The binder covers a largely nonpolar surface on the strands of the chaperone NapD from Desulfovibrionaceae, and reaches a neighboring helix and loop. It is a nanobody, and it meets this surface with its three CDR loops and part of its framework. All structures and binding effects here are computed, not measured in a laboratory.

Target sequence: MAIASFIIHTTRQDLAGVKASLSQRRDATILPWESPPCLVAVIERPSKELERVEREFKATPGVLSVATAYLNIEDELGGEGAK

Starting nanobody: QVQLVESGGGLVQAGGSLRLSCAASGYTSSLSIMGWYRQAPGKERELVAGIILKYGLAYYADSVKGRFTISRDNAKNTVYLQMNSLKPEDTAVYYCAALEAGSVDWSYWGQGTQVTVSS

Predicted complex (target, then binder):
């Protein structure tokens, strides 16, 4: 499992709708930020799925852009002496 | 049900430091995020810092980055706001807030603690 955070930019008009949509996800913790109008979405999923999750965020009505703000894949590093 | 109790506010000189505490009690295992808002007279309230309790990941308003640090003590169900290099413009009532997992809005609020920074 990887832990990733995304900064999701929207408009003041759309913030409430985007927040409601993303808060329905069981794999996401959503920190709403009112000024500027954006959301921090924290996701815990296998790293191979994160590109799909980003596409889902970008396709959400009201979302203007999505940027990765944090990525931790330490739990997915395998093998002896992984670091 | 969760109760939030803030402490640590007061009067401080510019350049000084204060540490705010917010102790959560009740059914705190349902909380996903805790954070600090502030509201100065004549201004909109603003989120100053938030922490994702499960991961300990912290996020800050641009106006306080590098000066303020939010942290948690899991054993005490308490979050802290360390405020360094304080400026007169940091003068405000500071509110602790908590978000329940699955909620779209902040679920619980403290009563607020006054921070006054003199020049």
């Amino acid at each position: 499992m990887a832990i990733a955070s995304f900064i999701i930019h929207t408009t003041r008009q759309d913030l409430a709708g985007v927040k409601a949509s993303l808060s329905q996800r069981r794999d996401a913790t959503i920190l709403p930020w009112e000024s500027p109008p954006c959301l921090v979405a924290v996701i815990e999923r296998p790293s191979k799925e994160l590109e799909r999750v980003e596409r889902e965020f970008k396709a959400t009505p009201g979302v203007l852009s999505v940027a990765t703000a944090y990525l931790n894949i330490e739990d997915e590093l395998g093998g002896e002496g992984a670091k | 049900q969760v109760q939030l109790v803030e402490s640590g506010g007061g009067l401080v000189q510019a350049g000084g430091s204060l540490r705010l505490s917010c102790a959560a009690s009740g059914y705190t295992s349902s909380l996903s995020i805790m954070g600090w808002y502030r509201q100065a007279p004549g201004k909109e309230r603003e989120l100053v810092a938030g922490i994702i309790l499960k991961y300990g990941l912290a996020y800050y308003a641009d106006s306080v980055k590098g000066r303020f640090t939010i942290s948690r003590d899991n054993a005490k169900n308490t979050v802290y706001l360390q405020m360094n290099s304080l400026k007169p413009e940091d003068t405000a009532v500071y509110y602790c807030a908590a978000l329940e997992a699955g909620s779209v809005d902040w679920s619980y609020w403290g009563q607020g603690t006054q921070v006054t920074v003199s020049s």

Residues are numbered sequentially along each chain, not by an antibody scheme. Each trial makes one mutation in the parent, the best nanobody so far.

## Trial 1: Ile52

Would the Ile52 to Gln variant bind less well than the parent?

Result: Yes, far less well, by prediction. In CDR2, Ile52 rests against the target's Thr29 and Val42. With Gln, no reliable binding arrangement emerges, perhaps because a polar amide is costly to bury there.

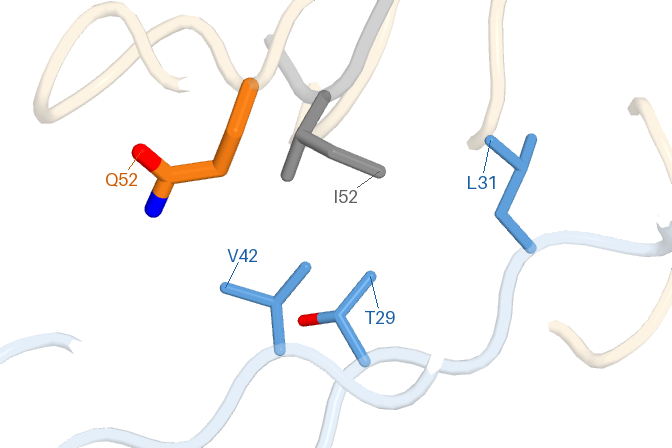
Ile52 (gray) to Gln (orange), with target Thr29, Leu31 and Val42 in blue. Each close-up shows one of several predicted models, with close polar atoms joined by dashes; the text follows the consensus of the predictions, so the two can differ.

## Trial 2: Ile33

Does binding survive Ile33 to Arg intact?

Result: No, predicted binding weakens sharply. Ile33 in CDR1 lies against target Thr29 and Leu31. The variant cannot be placed with confidence; a long, charged side chain probably suits this spot poorly.

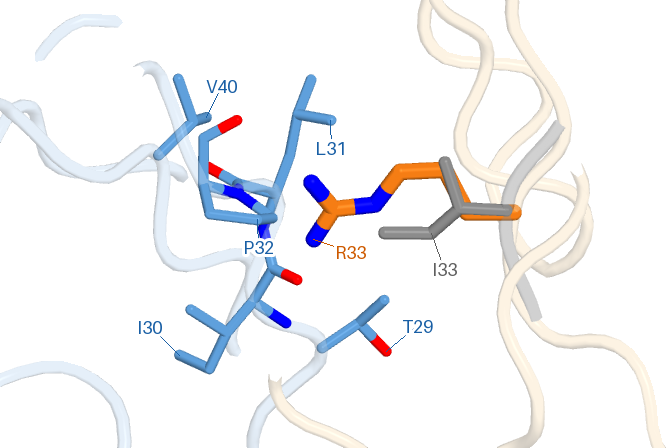
Ile33 to Arg, overlaid on the parent's pose, with target Thr29 to Pro32 and Val40.

## Trial 3: Ile33

Judge Ile33 to Leu: does binding drop?

Result: Yes, it is predicted to drop steeply. The contacts with target Thr29 and Leu31 give way to an uncertain placement. Leu matches Ile in size and greasiness, so shape is the likely issue.

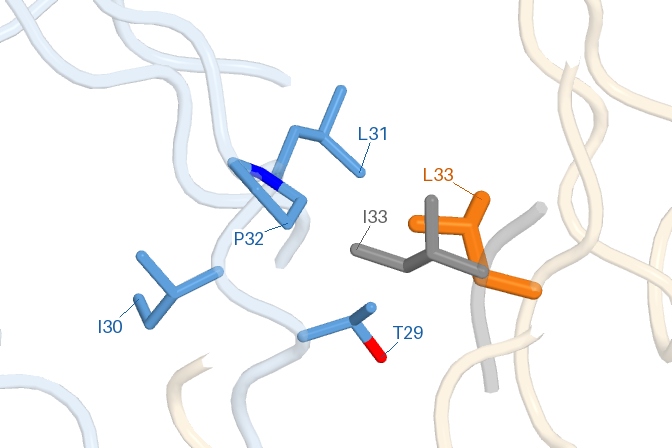
Ile33 to Leu, with target Thr29, Ile30, Leu31 and Pro32.

## Trial 4: Tyr59

Is Tyr59 to Asn tolerated without loss of affinity?

Result: No, much of the predicted affinity is lost. Tyr59 in CDR2 hydrogen-bonds to target Ser5 and leans on Leu31 and Val40. Asn, presumably too short for both jobs, yields no dependable complex.

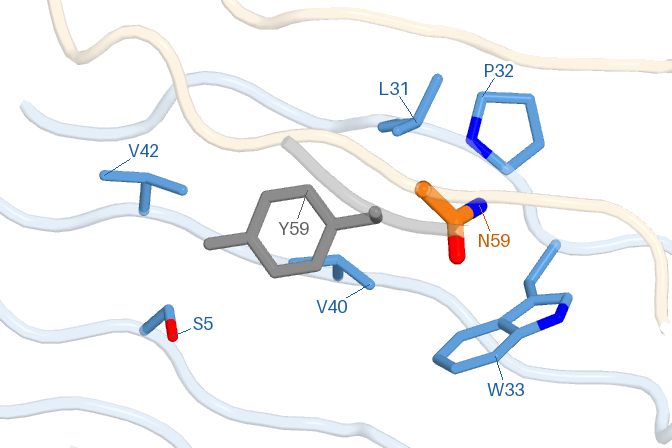
Tyr59 to Asn, with target residues including Ser5, Leu31 and Val40.

## Trial 5: Gly50

What does Gly50 to Leu do to the strength of the complex?

Result: It weakens the modelled complex. Gly50 in CDR2 only grazes target Leu31, and with Leu the binder's placement becomes doubtful. There may be no room for a large side chain.

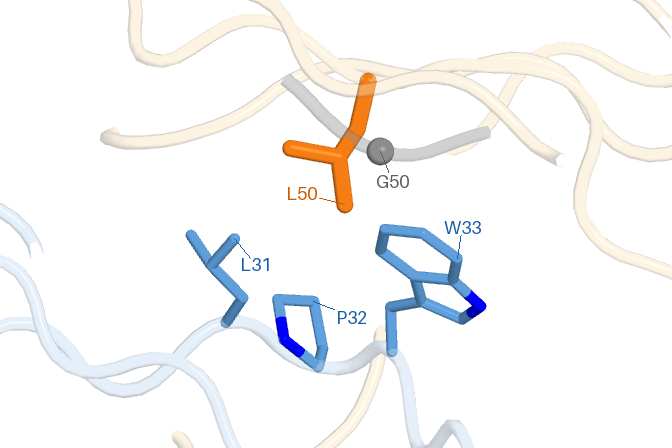
Gly50 to Leu, with target Leu31, Pro32 and Trp33.

## Trial 6: Ile33

Would the Ile33 to Met variant bind less well than the parent?

Result: Yes, it is expected to bind far less well. Where Ile meets target Thr29 and Leu31, Met gives no convincing fit. Flexibility apparently cannot make up for its length.

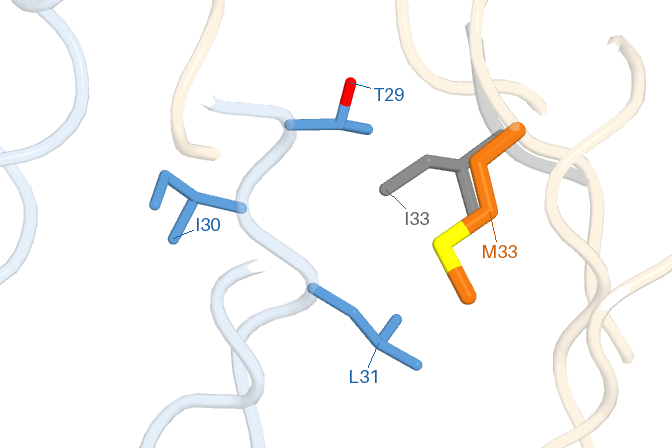
Ile33 to Met, overlaid on the parent's pose, with target Thr29, Ile30 and Leu31.

## Trial 7: Ile33

Does binding survive Ile33 to Ala intact?

Result: Yes, and predicted binding improves, so Ala33 is carried forward. Ala gives up target Thr29 and just brushes Leu31. Meanwhile, Val104 in CDR3 trades a backbone hydrogen bond to target Lys19 for packing against Lys19, Ser23 and Ile30. Position 33 may be cramped: Ile just fits, Arg, Leu and Met do not, and Ala lets the binder settle.

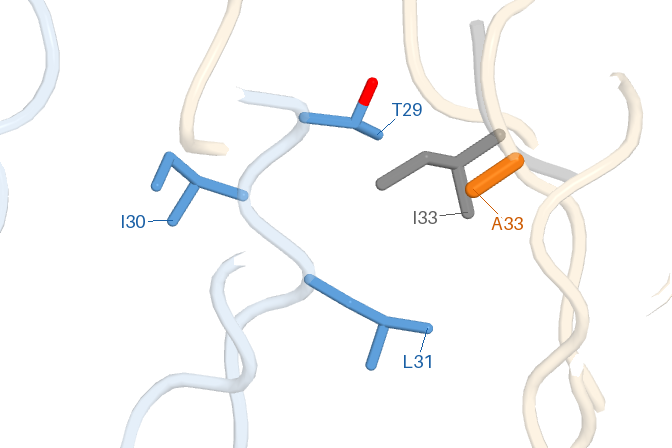
Ile33 to Ala, with target Thr29, Ile30 and Leu31.

## Trial 8: Tyr55

Judge Tyr55 to Leu: does binding drop?

Result: Yes, computed binding falls a long way. Tyr55 in CDR2 covers target Ile3, Val42 and Glu44 and hydrogen-bonds to that glutamate. Leu keeps only Ile3, probably for lack of reach, and binder Ile52 loses target Thr29.

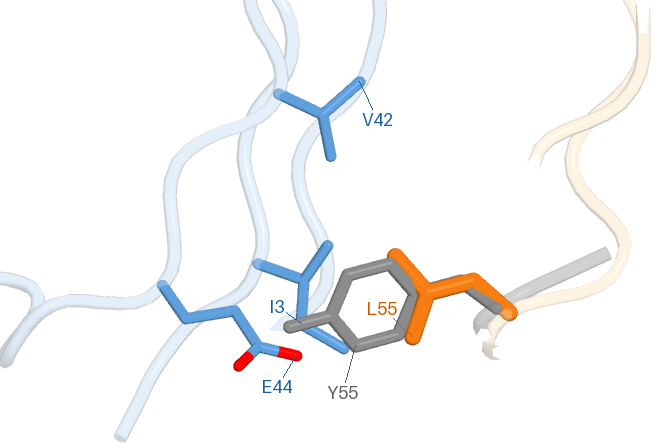
Tyr55 to Leu, with target Ile3, Val42 and Glu44.

## Trial 9: Ile52

Is Ile52 to Phe tolerated without loss of affinity?

Result: Yes, predicted affinity even improves, and Phe52 joins the parent. The ring keeps target Thr29, Leu31 and Val42 and adds Val40. Fuller coverage of these strands seems to outweigh binder Tyr55's lost packing against target Glu44.

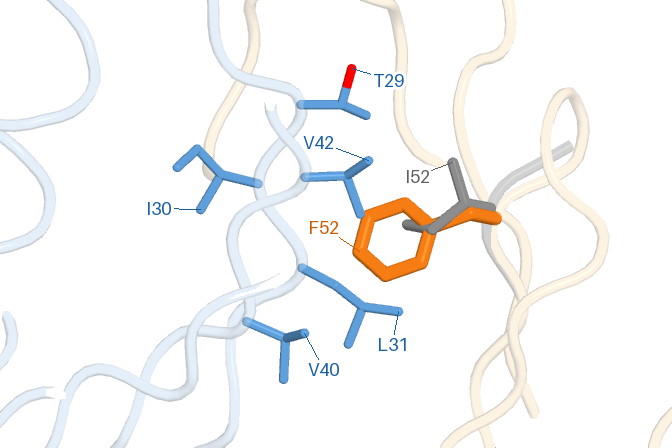
Ile52 to Phe, with target Thr29 to Leu31, Val40 and Val42.

## Trial 10: Phe52

What does Phe52 to Tyr do to the strength of the complex?

Result: It greatly weakens the predicted complex. Tyr holds target Thr29 and Val42 but loses Leu31 and Val40, and binder Tyr37 and Tyr55 shift their contacts. The added hydroxyl may be unwelcome on this nonpolar patch.

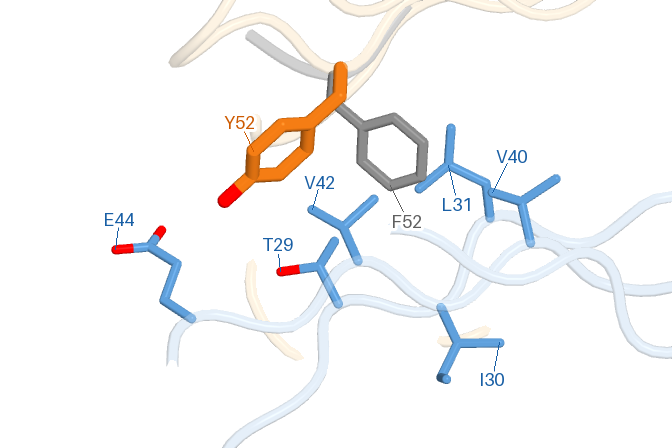
Phe52 to Tyr, with target residues including Thr29, Leu31, Val40 and Val42.

## Trial 11: Tyr55

Would the Tyr55 to Asn variant bind less well than the parent?

Result: Yes, far less well, as modelled. Asn scarcely reaches target Ile3 and Val42, which the ring covers, and the hydrogen bond to Glu44 disappears. Polarity seems no substitute for size.

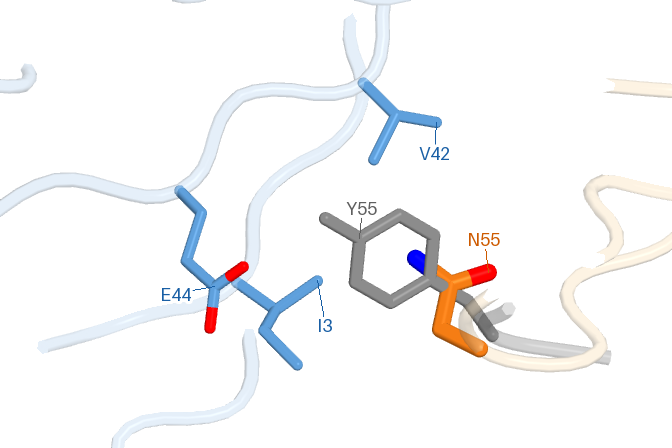
Tyr55 to Asn, with target Ile3, Val42 and Glu44.

## Trial 12: Val104

Does binding survive Val104 to Lys intact?

Result: No, it is predicted to weaken severely. Val104 nestles against target Ile30 and the helix residues Lys19 and Ser23, whereas Lys merely skims the latter two. Repulsion from target Lys19 may contribute.

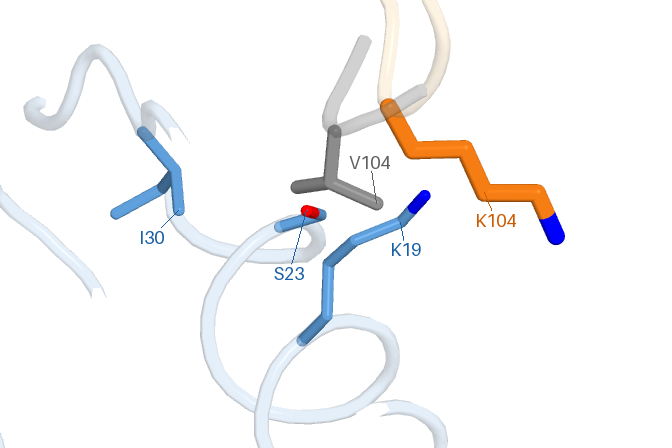
Val104 to Lys, with target Lys19, Ser23 and Ile30.

## Trial 13: Ser32

Judge Ser32 to Arg: does binding drop?

Result: Yes, predicted binding drops heavily. Both side chains at this CDR1 position hardly meet target Thr29, so the harm may be indirect: binder Tyr37 loses target Glu34, and binder Leu99 loses target Pro32.

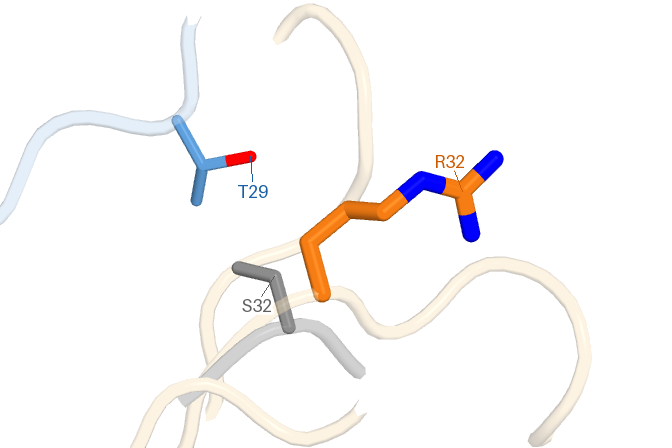
Ser32 to Arg, with target Thr29.

## Trial 14: Leu57

Is Leu57 to Val tolerated without loss of affinity?

Result: No, the computed loss is large. Leu and Val at this CDR2 position both sit against target Tyr70, so the contacts do not explain the difference.

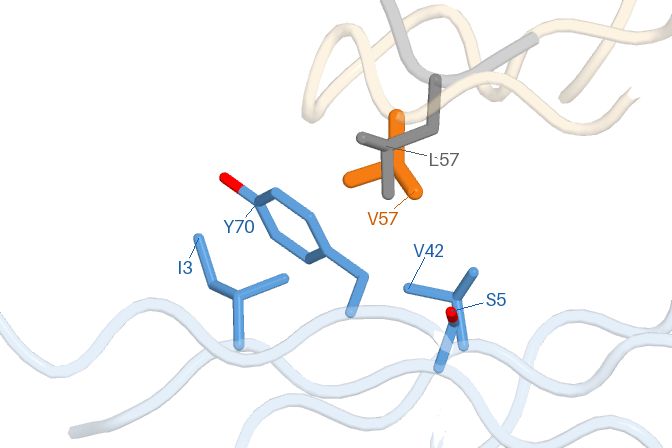
Leu57 to Val, with target Ile3, Ser5, Val42 and Tyr70.

## Trial 15: Leu99

What does Leu99 to Trp do to the strength of the complex?

Result: The modelled complex is much weaker. Trp retains Leu's contact with target Pro32, but binder Val104 no longer packs against target Lys19 and Ile30. The extra bulk may displace CDR3, which carries both positions.

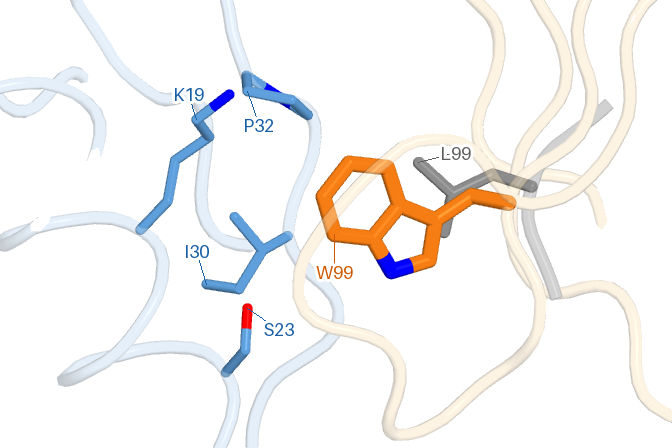
Leu99 to Trp, with target Lys19, Ser23, Ile30 and Pro32.

## Trial 16: Leu57

Would the Leu57 to Ser variant bind less well than the parent?

Result: Yes, the prediction is far poorer. Leu lies against target Tyr70, while the Ser variant has no trustworthy placement. A small polar group probably offers that ring too little surface.

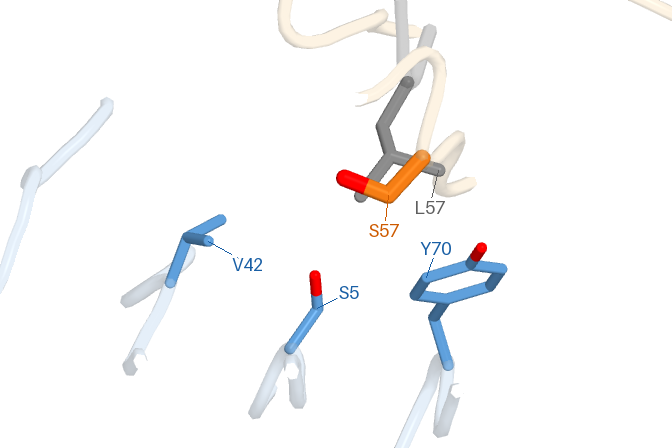
Leu57 to Ser, with target Ser5, Val42 and Tyr70.

## Trial 17: Tyr55

Does binding survive Tyr55 to Trp intact?

Result: Yes, and it is predicted to improve, so Trp55 is kept. Trp retains target Ile3 and Val42 and adds packing against Thr29 and Glu44. The hydrogen bond to Glu44 goes, suggesting that broad coverage matters more here.

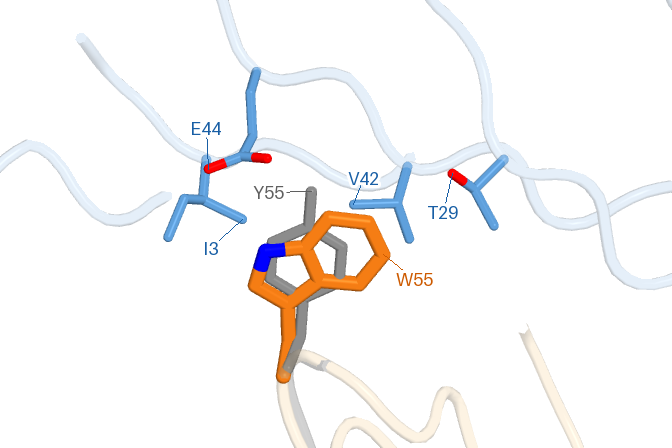
Tyr55 to Trp, with target Ile3, Thr29, Val42 and Glu44.

## Trial 18: Tyr59

Judge Tyr59 to Phe: does binding drop?

Result: Yes, expected binding falls sharply. In this parent, Tyr59 hydrogen-bonds to target Ser5 and contacts Ile7, Trp33 and Val40. Phe simply rests on Ser5 and Val40. Target Glu34 also loses binder Tyr37 and ends up near the like-charged binder Asp105. The hydroxyl plausibly anchors the ring.

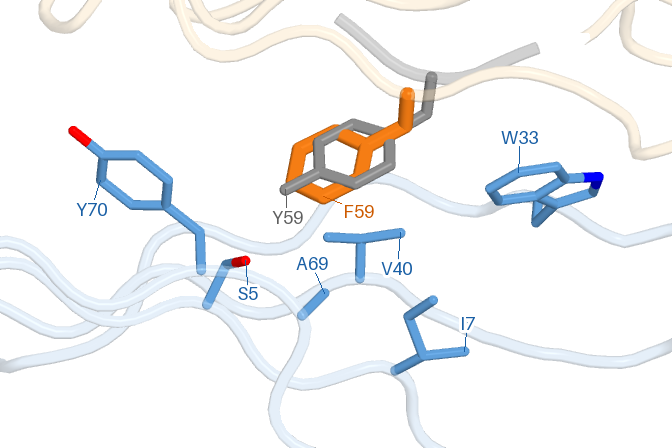
Tyr59 to Phe, with target residues including Ser5, Ile7, Trp33 and Val40.

## Trial 19: Phe52

Is Phe52 to Leu tolerated without loss of affinity?

Result: No, predicted affinity is far lower. Phe now spans target Thr29, Ile30, Leu31, Val40 and Val42, while Leu reaches only Leu31 and Val42. New packing by binder Leu57 and Tyr59 apparently cannot replace the ring.

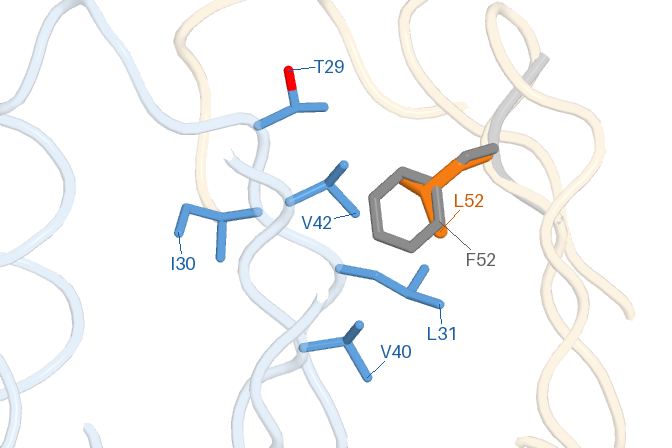
Phe52 to Leu, with target Thr29 to Leu31, Val40 and Val42.

## What this target wants

The best design combines Ile33 to Ala, Ile52 to Phe and Tyr55 to Trp. Its interface is modelled with confidence, and it is predicted to bind far better than the start.

Final nanobody: QVQLVESGGGLVQAGGSLRLSCAASGYTSSLSAMGWYRQAPGKERELVAGIFLKWGLAYYADSVKGRFTISRDNAKNTVYLQMNSLKPEDTAVYYCAALEAGSVDWSYWGQGTQVTVSS

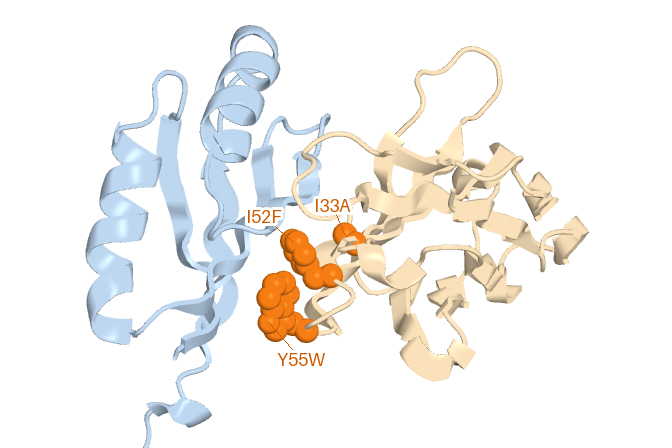
The final complex, with the target pale blue, the binder pale orange, and binder Ala33, Phe52 and Trp55 as orange spheres.

The predictions favor an aromatic CDR2 spread across the target's strands: Phe52 over target Leu31, Val40 and Val42, Trp55 spanning target Ile3 and Glu44, and Tyr59 with its hydroxyl on target Ser5. Around these they prefer moderately sized nonpolar side chains, with Leu57 on target Tyr70, Leu99 on target Pro32 and Val104 against the helix. Binder positions 33 and 50 do best small.

Salt bridges from binder Lys54 and Asp105 to target Glu44 and Lys19 complete the modelled interface, along with contacts from binder Tyr37, Leu47 and Trp106, though no trial tests these positions.

The predictions argue against polar groups at binder positions 52 and 57, smaller replacements for the rings, Val at 57, extra bulk at 33, 50 or 99, and long, positively charged side chains at 32, 33 or 104.